Improving a nanobody against a thioredoxin family protein

The target is a thioredoxin family protein from Azovibrio restrictus.

Target sequence: MDACSAPPRFRVFCLCAEWCATCREFQPLFERVAARHDQVDFHWVDVETHGDWADALDIETFPTLAVFQDELVLHYGPTYPKELVYVRTLETLLALDAEAARAYVDQDPQRLAWQQAADVEALRGYGRQLAAG

Starting nanobody, numbered sequentially along the chain: QVQLVESGGGLVQAGGSLRLSCAASGITISDSNMGWYRQAPGKERELVAGINPDGTTTYYADSVKGRFTISRDNAKNTVYLQMNSLKPEDTAVYYCAALKEGYVAKLYWGQGTQVTVSS

Structure prediction before any mutation:
Amino acid sequence: MDACSAPPRFRVFCLCAEWCATCREFQPLFERVAARHDQVDFHWVDVETHGDWADALDIETFPTLAVFQDELVLHYGPTYPKELVYVRTLETLLALDAEAARAYVDQDPQRLAWQQAADVEALRGYGRQLAAG
Amino acid sequence: QVQLVESGGGLVQAGGSLRLSCAASGITISDSNMGWYRQAPGKERELVAGINPDGTTTYYADSVKGRFTISRDNAKNTVYLQMNSLKPEDTAVYYCAALKEGYVAKLYWGQGTQVTVSS
């Protein structure tokens, strides 16, 4: 049976460090929200334990959130660890279909620049490895 | 402009001791978590020790517990790592890091100091 083409796949990374108190306080919220979106791939990434690819990231803030629709990065930057702010930001992005996501990226020079960022490409590589496994 | 400047590294015999210092400028460390990372050749960077802003909570990697002590002197804007009973596997570049807590946390890095432990 030829399956229908899959809907766009969302993948959410939260980049954090174990010794960051803000991260430890945020993690339960991240996990609760992940449980409510079982069709979205959520990944908590401790940059200290994810090898040489995470060392290449130039992370200045924690938590840092990266949200992808397939290969398109919709958000790459800080997330405030308050439930209403986090959930509203995330669910606004998750509601975008492919056409709306492309337009969302195209309307903002920063979002366009993220598409070419070395950090984002490292995350894409990690995401592809997760999908292959 | 935030700067973290490490000092105190060098060559030491196994079983010896070193004390690393990290002097901060452009940031007041009294409201920051401070930490020491190390990276050995061919290995991933690892958090070695951390200390919260008022010094009441410390964190140590299992590999250094009982041998290393982190401390802070907020009046001098400086954090220290006392390294005792050094082993060849402690050889690495040691980096000071400041994690300024807030609504989001901001991370700052030093340039590193080399520690070499010979057998």
């Amino acid at each position: 049976m030829d399956a229908c083409s899959a809907p766009p796949r969302f993948r959410v990374f939260c980049l954090c460090a174990e010794w960051c108190a803000t991260c430890r306080e945020f993690q339960p919220l991240f996990e609760r929200v992940a449980a409510r979106h079982d069709q979205v791939d959520f990944h908590w990434v401790d940059v200290e334990t994810h090898g040489d690819w995470a060392d290449a990231l130039d992370i200045e803030t924690f938590p840092t959130l990266a949200v992808f629709q397939d290969e398109l990065v919709l958000h790459y930057g800080p997330t405030y660890p308050k439930e209403l702010v986090y959930v509203r930001t995330l669910e606004t992005l998750l509601a975008l279909d492919a056409e709306a996501a492309r337009a969302y990226v195209d309307q903002d020079p920063q979002r366009l620049a993220w598409q070419q960022a070395a950090d984002v490409e490292a995350l894409r590589g990690y995401g592809r490895q997760l999908a292959a496994g | 402009q935030v700067q973290l400047v490490e000092s105190g590294g060098g060559l030491v015999q196994a079983g010896g001791s070193l004390r690393l210092s990290c002097a901060a400028s452009g940031i007041t460390i009294s409201d920051s978590n401070m930490g020491w990372y190390r990276q050995a050749p061919g290995k991933e960077r690892e958090l070695v020790a951390g200390i919260n802003p008022d010094g009441t909570t410390t964190y140590y990697a299992d590999s250094v517990k009982g041998r290393f002590t982190i401390s802070r002197d907020n009046a001098k804007n400086t954090v220290y790592l006392q390294m005792n009973s050094l082993k060849p596997e402690d050889t690495a570049v040691y980096y000071c890091a400041a994690l300024k807590e807030g609504y989001v946390a901001k991370l700052y890095w030093g340039q590193g100091t080399q520690v070499t432990v010979s057998s």

Every structure and outcome here is a computational prediction, and none has been confirmed by experiment.

The first mutant is Thr57Arg + Glu101Tyr. The nanobody's Thr57, in CDR2, has no steady target contact, while Glu101, in CDR3, hydrogen bonds to target Ala21 and Thr22. Predicted affinity decreases, and the starting design stays. The mutant cannot be placed reliably on the target, so neither mutation can be blamed alone.

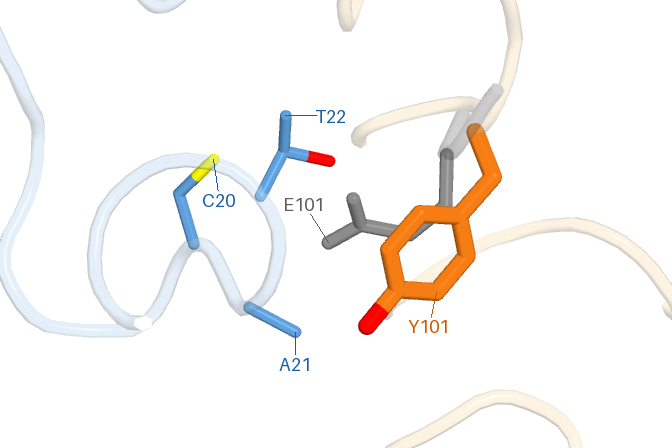
Glu101Tyr near target Cys20, Ala21 and Thr22, with the old side chain gray, the new one orange and target residues blue. These views use one predicted model apiece and draw its polar contacts as dashes; the discussion ignores those that don't recur across predictions.

Tyr103Lys + Val104Pro changes CDR3 residues that rest against target Tyr80 and Thr61, respectively. This mutant is a poorer predicted binder and is dropped. Its binding mode is uncertain, though proline may restrict the loop's shape.

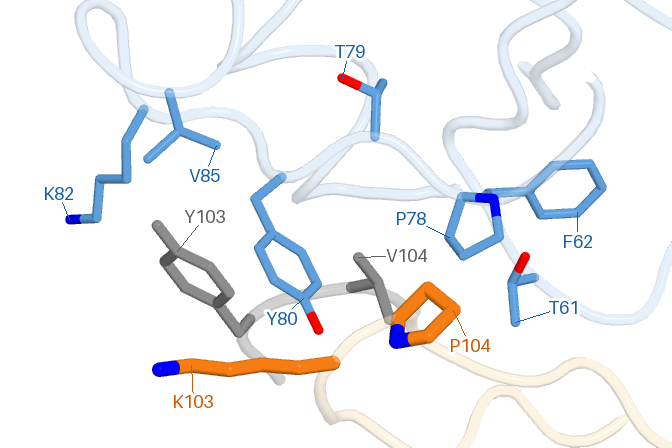
Tyr103Lys + Val104Pro overlaid on the earlier pose, near target Thr61 and Tyr80.

Glu101Asp + Leu107Pro shortens the acid at 101 and replaces a CDR3 leucine that touches target Glu60 and Phe62 and pairs its backbone with that of Glu60. It ranks worse and is discarded. No dependable pose emerges, but proline lacks an amide hydrogen and could break that pairing.

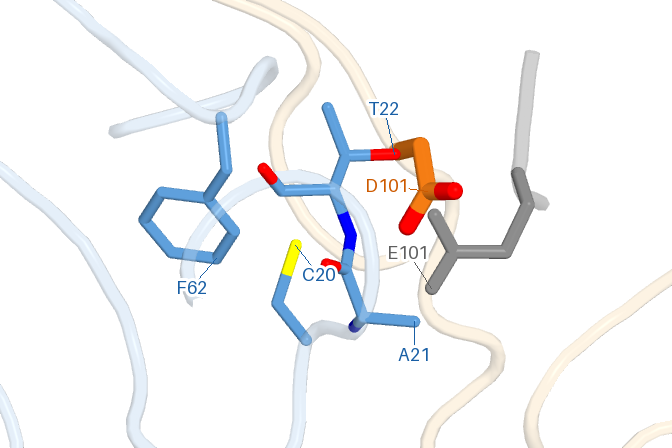
Glu101Asp overlaid on the earlier pose, near target Ala21 and Thr22.

Asn52Asp adds a charge at a CDR2 position with no lasting target contact. Predicted affinity is essentially unchanged, so the starting design remains. The aspartate finds no partner either, which probably explains the indifference.

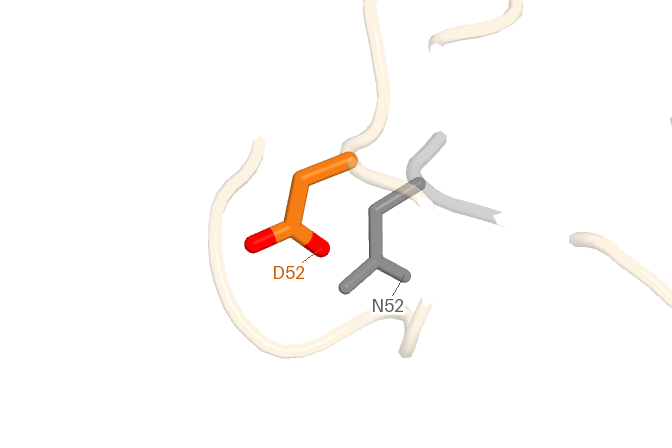
Asn52Asp, with no target residue close enough to draw.

Leu99Arg + Leu107Phe alters both CDR3 leucines, of which Leu99 nestles against target Trp19, Cys20 and Phe62. The mutant is expected to be a weaker binder and is set aside. Its placement is unreliable, but a charge would plausibly be costly in that hydrophobic patch.

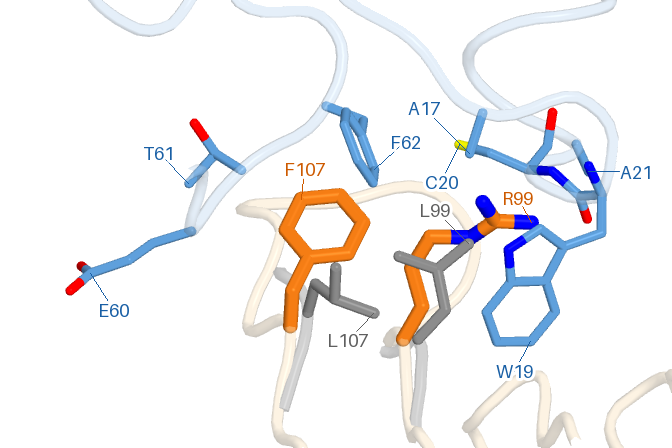
Leu99Arg + Leu107Phe overlaid on the earlier pose, near target Trp19, Cys20, Glu60 and Phe62.

Asn33Ser + Thr57Arg pairs a change in CDR1, where Asn33 touches target Trp19, with the arginine tried earlier. It is a better predicted binder and becomes the best design so far. Ser33 keeps the contact and adds a hydrogen bond to the Trp19 backbone, while Arg57 lies against target Arg24 despite their like charges. The nanobody's Gly102 gains a backbone hydrogen bond to target Thr22, although its Lys106 loses a salt bridge to target Glu60. The smaller serine may fit better beside the tryptophan, but this comparison cannot divide the credit.

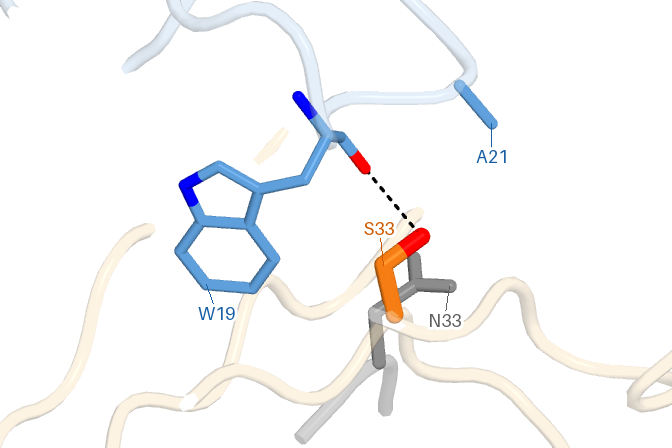
Asn33Ser beside target Trp19 and Ala21.

Tyr103Phe removes the hydroxyl from a ring that now touches target Tyr80 and Lys82. It ranks about the same and is not adopted. Phenylalanine still meets Tyr80, suggesting that the hydroxyl contributes little.

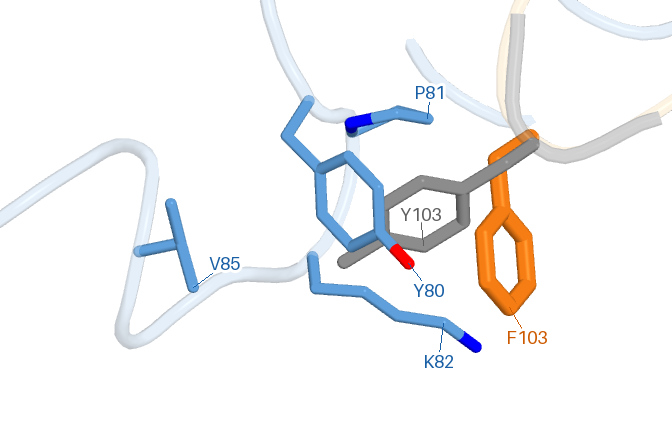
Tyr103Phe near target Tyr80, Pro81 and Lys82.

Leu99His changes only the leucine lying against target Trp19, Cys20 and Phe62. Predicted affinity decreases sharply, and Leu99 stays. There is no trustworthy pose to inspect, but histidine, like arginine before it, is probably too polar or the wrong shape for this patch.

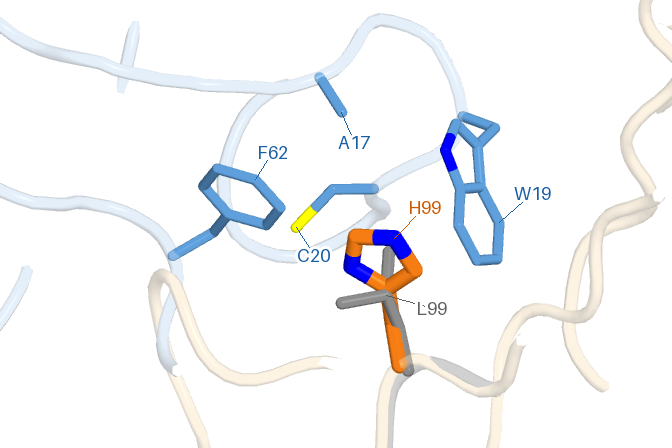
Leu99His overlaid on the earlier pose, near target Trp19, Cys20 and Phe62.

Ala105Gln enlarges a CDR3 residue that touches target Phe62 and hydrogen bonds with it, backbone to backbone. This is a much poorer predicted binder and is rejected. The resulting complex is uncertain; such a close approach of the main chains may leave little room for a long side chain.

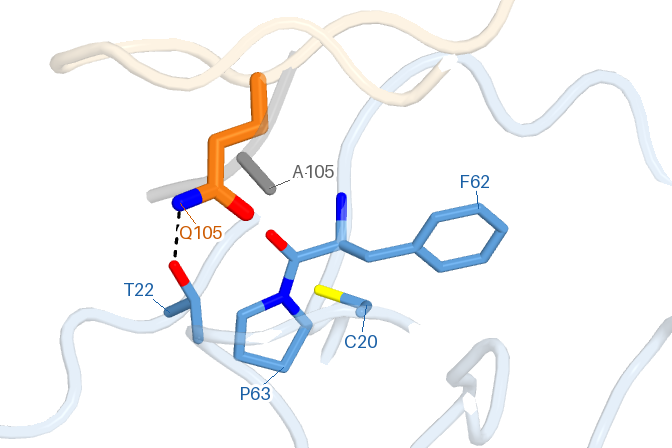
Ala105Gln near target Cys20, Thr22, Phe62 and Pro63.

Glu101His + Gly102Lys replaces neighbors that both hydrogen bond to target Thr22, the glycine through its backbone. The mutant is far inferior by the score and is not kept. It has no convincing pose. Glycine allows backbone angles that other residues resist, so losing it could distort the loop.

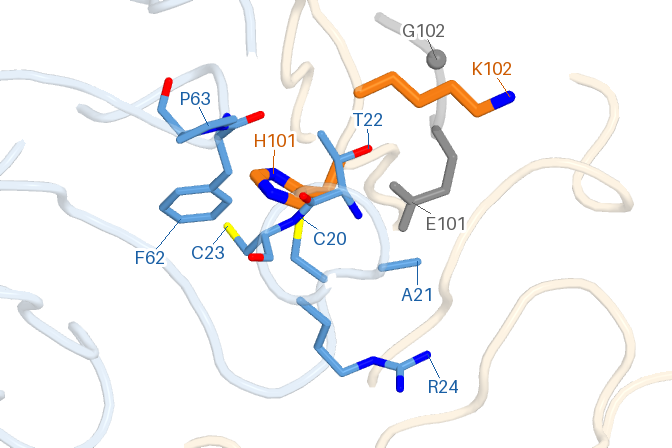
Glu101His + Gly102Lys overlaid on the earlier pose, near target Ala21, Thr22 and Arg24.

Glu101Leu + Gly102Val puts hydrophobic residues at the same positions beside target Thr22. It is expected to be a much weaker binder and is also dropped, with its placement unresolved. Such different pairs share the loss of Gly102, which casts suspicion on that change without isolating it.

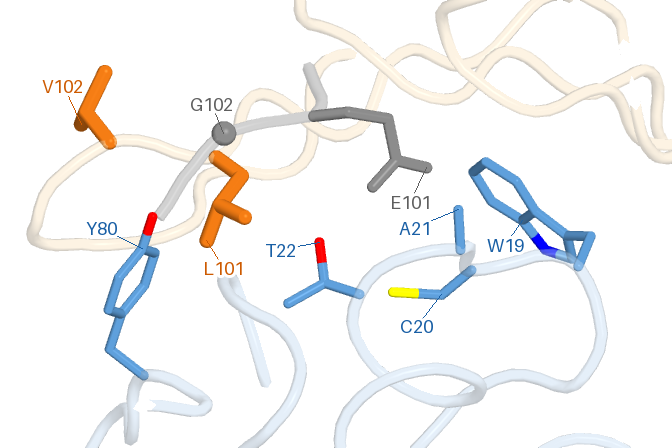
Glu101Leu + Gly102Val near target Ala21, Thr22 and Tyr80.

Gly35Tyr + Glu101Phe puts rings in place of a CDR1 glycine that only grazes target Trp19 and the glutamate bonded to target Ala21 and Thr22. It ranks far worse, leaving the best design so far unchanged. The model settles on no pose, but a tyrosine at 35 might occupy space that Trp19 needs.

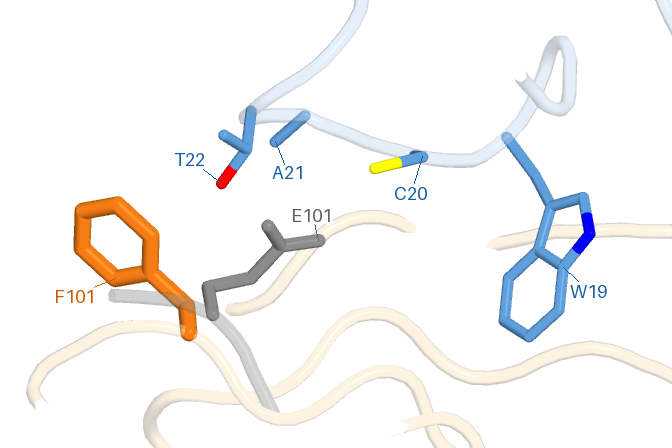
Glu101Phe overlaid on the earlier pose, near target Cys20, Ala21 and Thr22.

Ser33Asn + Ala98Arg + Ala105Ile + Leu107Phe enlarges residues across the binding surface. Ser33, Leu107 and, marginally, Ala98 touch target Trp19, while Ala105 and Leu107 pair with the target backbone at Phe62 and Glu60. Predicted affinity decreases steeply, and none is retained. Crowding is plausible, as with Ala105Gln, but four mutations and an unreliable pose prevent a firm explanation.

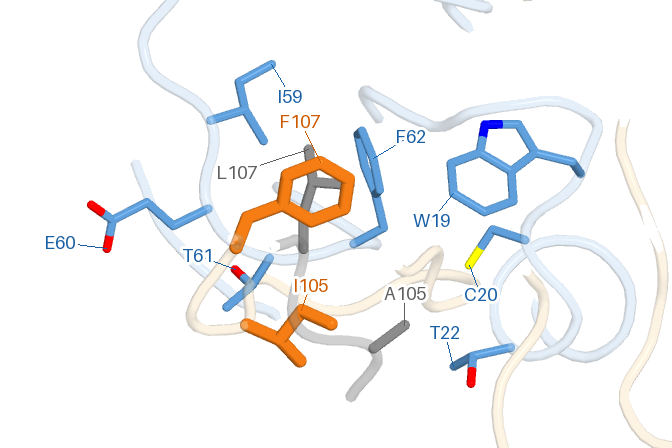
Ala105Ile + Leu107Phe overlaid on the earlier pose, near target Trp19, Glu60 and Phe62.

Glu101Tyr now comes alone, replacing the glutamate that bonds to target Ala21 and Thr22. It is a far better predicted binder and becomes the best design so far. Tyrosine keeps the packing and backbone hydrogen bond at Ala21 but gives up the bonds to Thr22, and the nanobody's Ser33 and Tyr37 lose their hydrogen bonds to target Trp19. These contacts do not explain so large a gain, though a neutral ring may be cheaper to bury than a carboxylate. This design differs from the very first mutant only by Ser33, so the value of a mutation can depend heavily on its background.

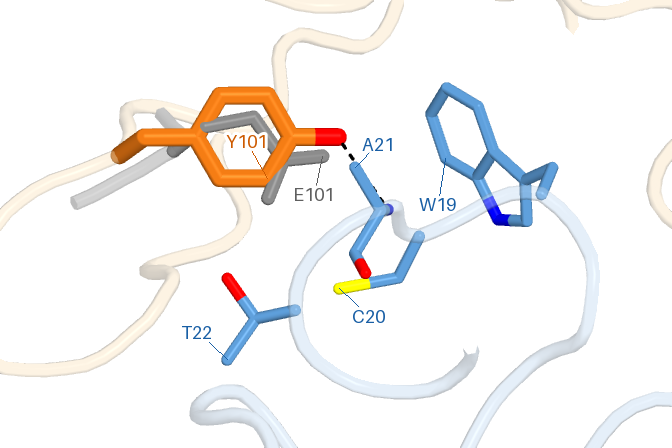
Glu101Tyr near target Trp19, Cys20, Ala21 and Thr22.

Asn52Asp + Tyr59Thr + Tyr103Gly + Leu107Arg spans CDR2 and CDR3. Asn52 has no steady partner, Tyr59 touches target Glu18 and Trp19 and hydrogen bonds to target Arg24, Tyr103 rests on target Tyr80, and Leu107 meets target Trp19 and Glu60. Predicted affinity increases, and all four are carried forward. Arg107 preserves the backbone pairing with Glu60, forms salt bridges with target Glu48 and Glu60, and hydrogen bonds to the backbone of target Ile59. Asp52, previously without effect, now forms a salt bridge with Arg24, perhaps using room vacated by Tyr59. Thr59 and Gly103 make only faint contact. Better charge pairing probably outweighs the lost aromatic packing, although no single mutation can claim the gain.

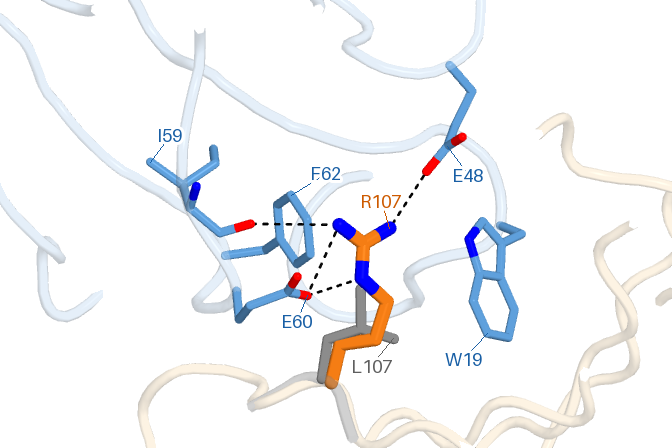
Leu107Arg near target Glu48, Ile59, Glu60 and Phe62.

Tyr101Glu + Val104Phe restores the original glutamate in place of the tyrosine on target Ala21 and Thr22, and enlarges a valine now touching target Tyr80. The mutant is inferior by the score and is not kept. Phe104 reaches target Thr61, Pro78 and Tyr80, but Glu101 holds only a hydrogen bond to Thr22. Losing the tyrosine is the likelier cause, given its earlier benefit, and the broader contact at 104 does not make up the difference.

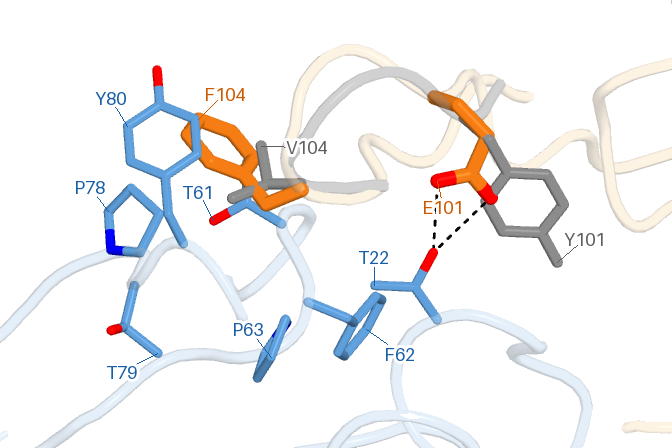
Tyr101Glu + Val104Phe near target Thr22, Thr61, Pro78 and Tyr80.

The best design overall carries Asn33Ser + Asn52Asp + Thr57Arg + Tyr59Thr + Glu101Tyr + Tyr103Gly + Leu107Arg. It ranks far better than the start, and its interface is predicted with confidence.

Final nanobody: QVQLVESGGGLVQAGGSLRLSCAASGITISDSSMGWYRQAPGKERELVAGIDPDGTRTTYADSVKGRFTISRDNAKNTVYLQMNSLKPEDTAVYYCAALKYGGVAKRYWGQGTQVTVSS

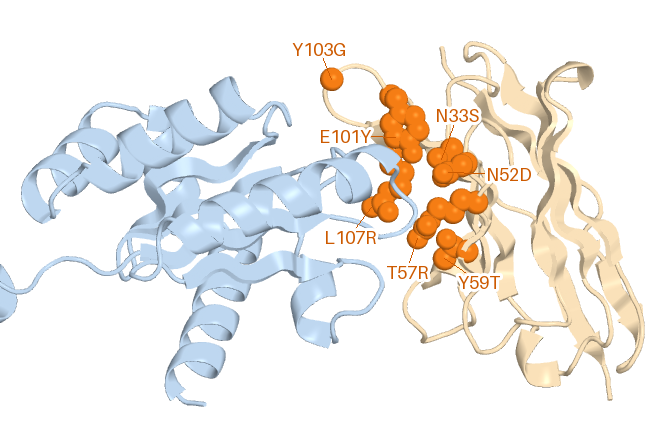
The final complex, with the target pale blue, the nanobody pale orange and side chains that differ from the start as orange spheres.

The predictions favor a binder that closely surrounds target Trp19, using Ser33, Ala97 and the framework residues Tyr37 and Leu47, with a hydrophobic Leu99 also reaching target Cys20 and Phe62. They favor tyrosine over glutamate at binder position 101, against target Ala21 and Thr22, at least when Ser33 is present. Along target Glu60 to Phe62, they favor backbone pairing through a small Ala105 and through position 107, where arginine can also engage target Glu48 and Glu60. In CDR2, Asp52 complements target Arg24 and Arg57 complements target Glu18, though neither pairing is shown to help alone. Binder position 103 appears tolerant.

The predictions disfavor polar residues at binder position 99 and larger ones at 105. With less certainty, since these changes never came alone, they also argue against proline at 104 or 107, bulk at 35 and replacing Gly102.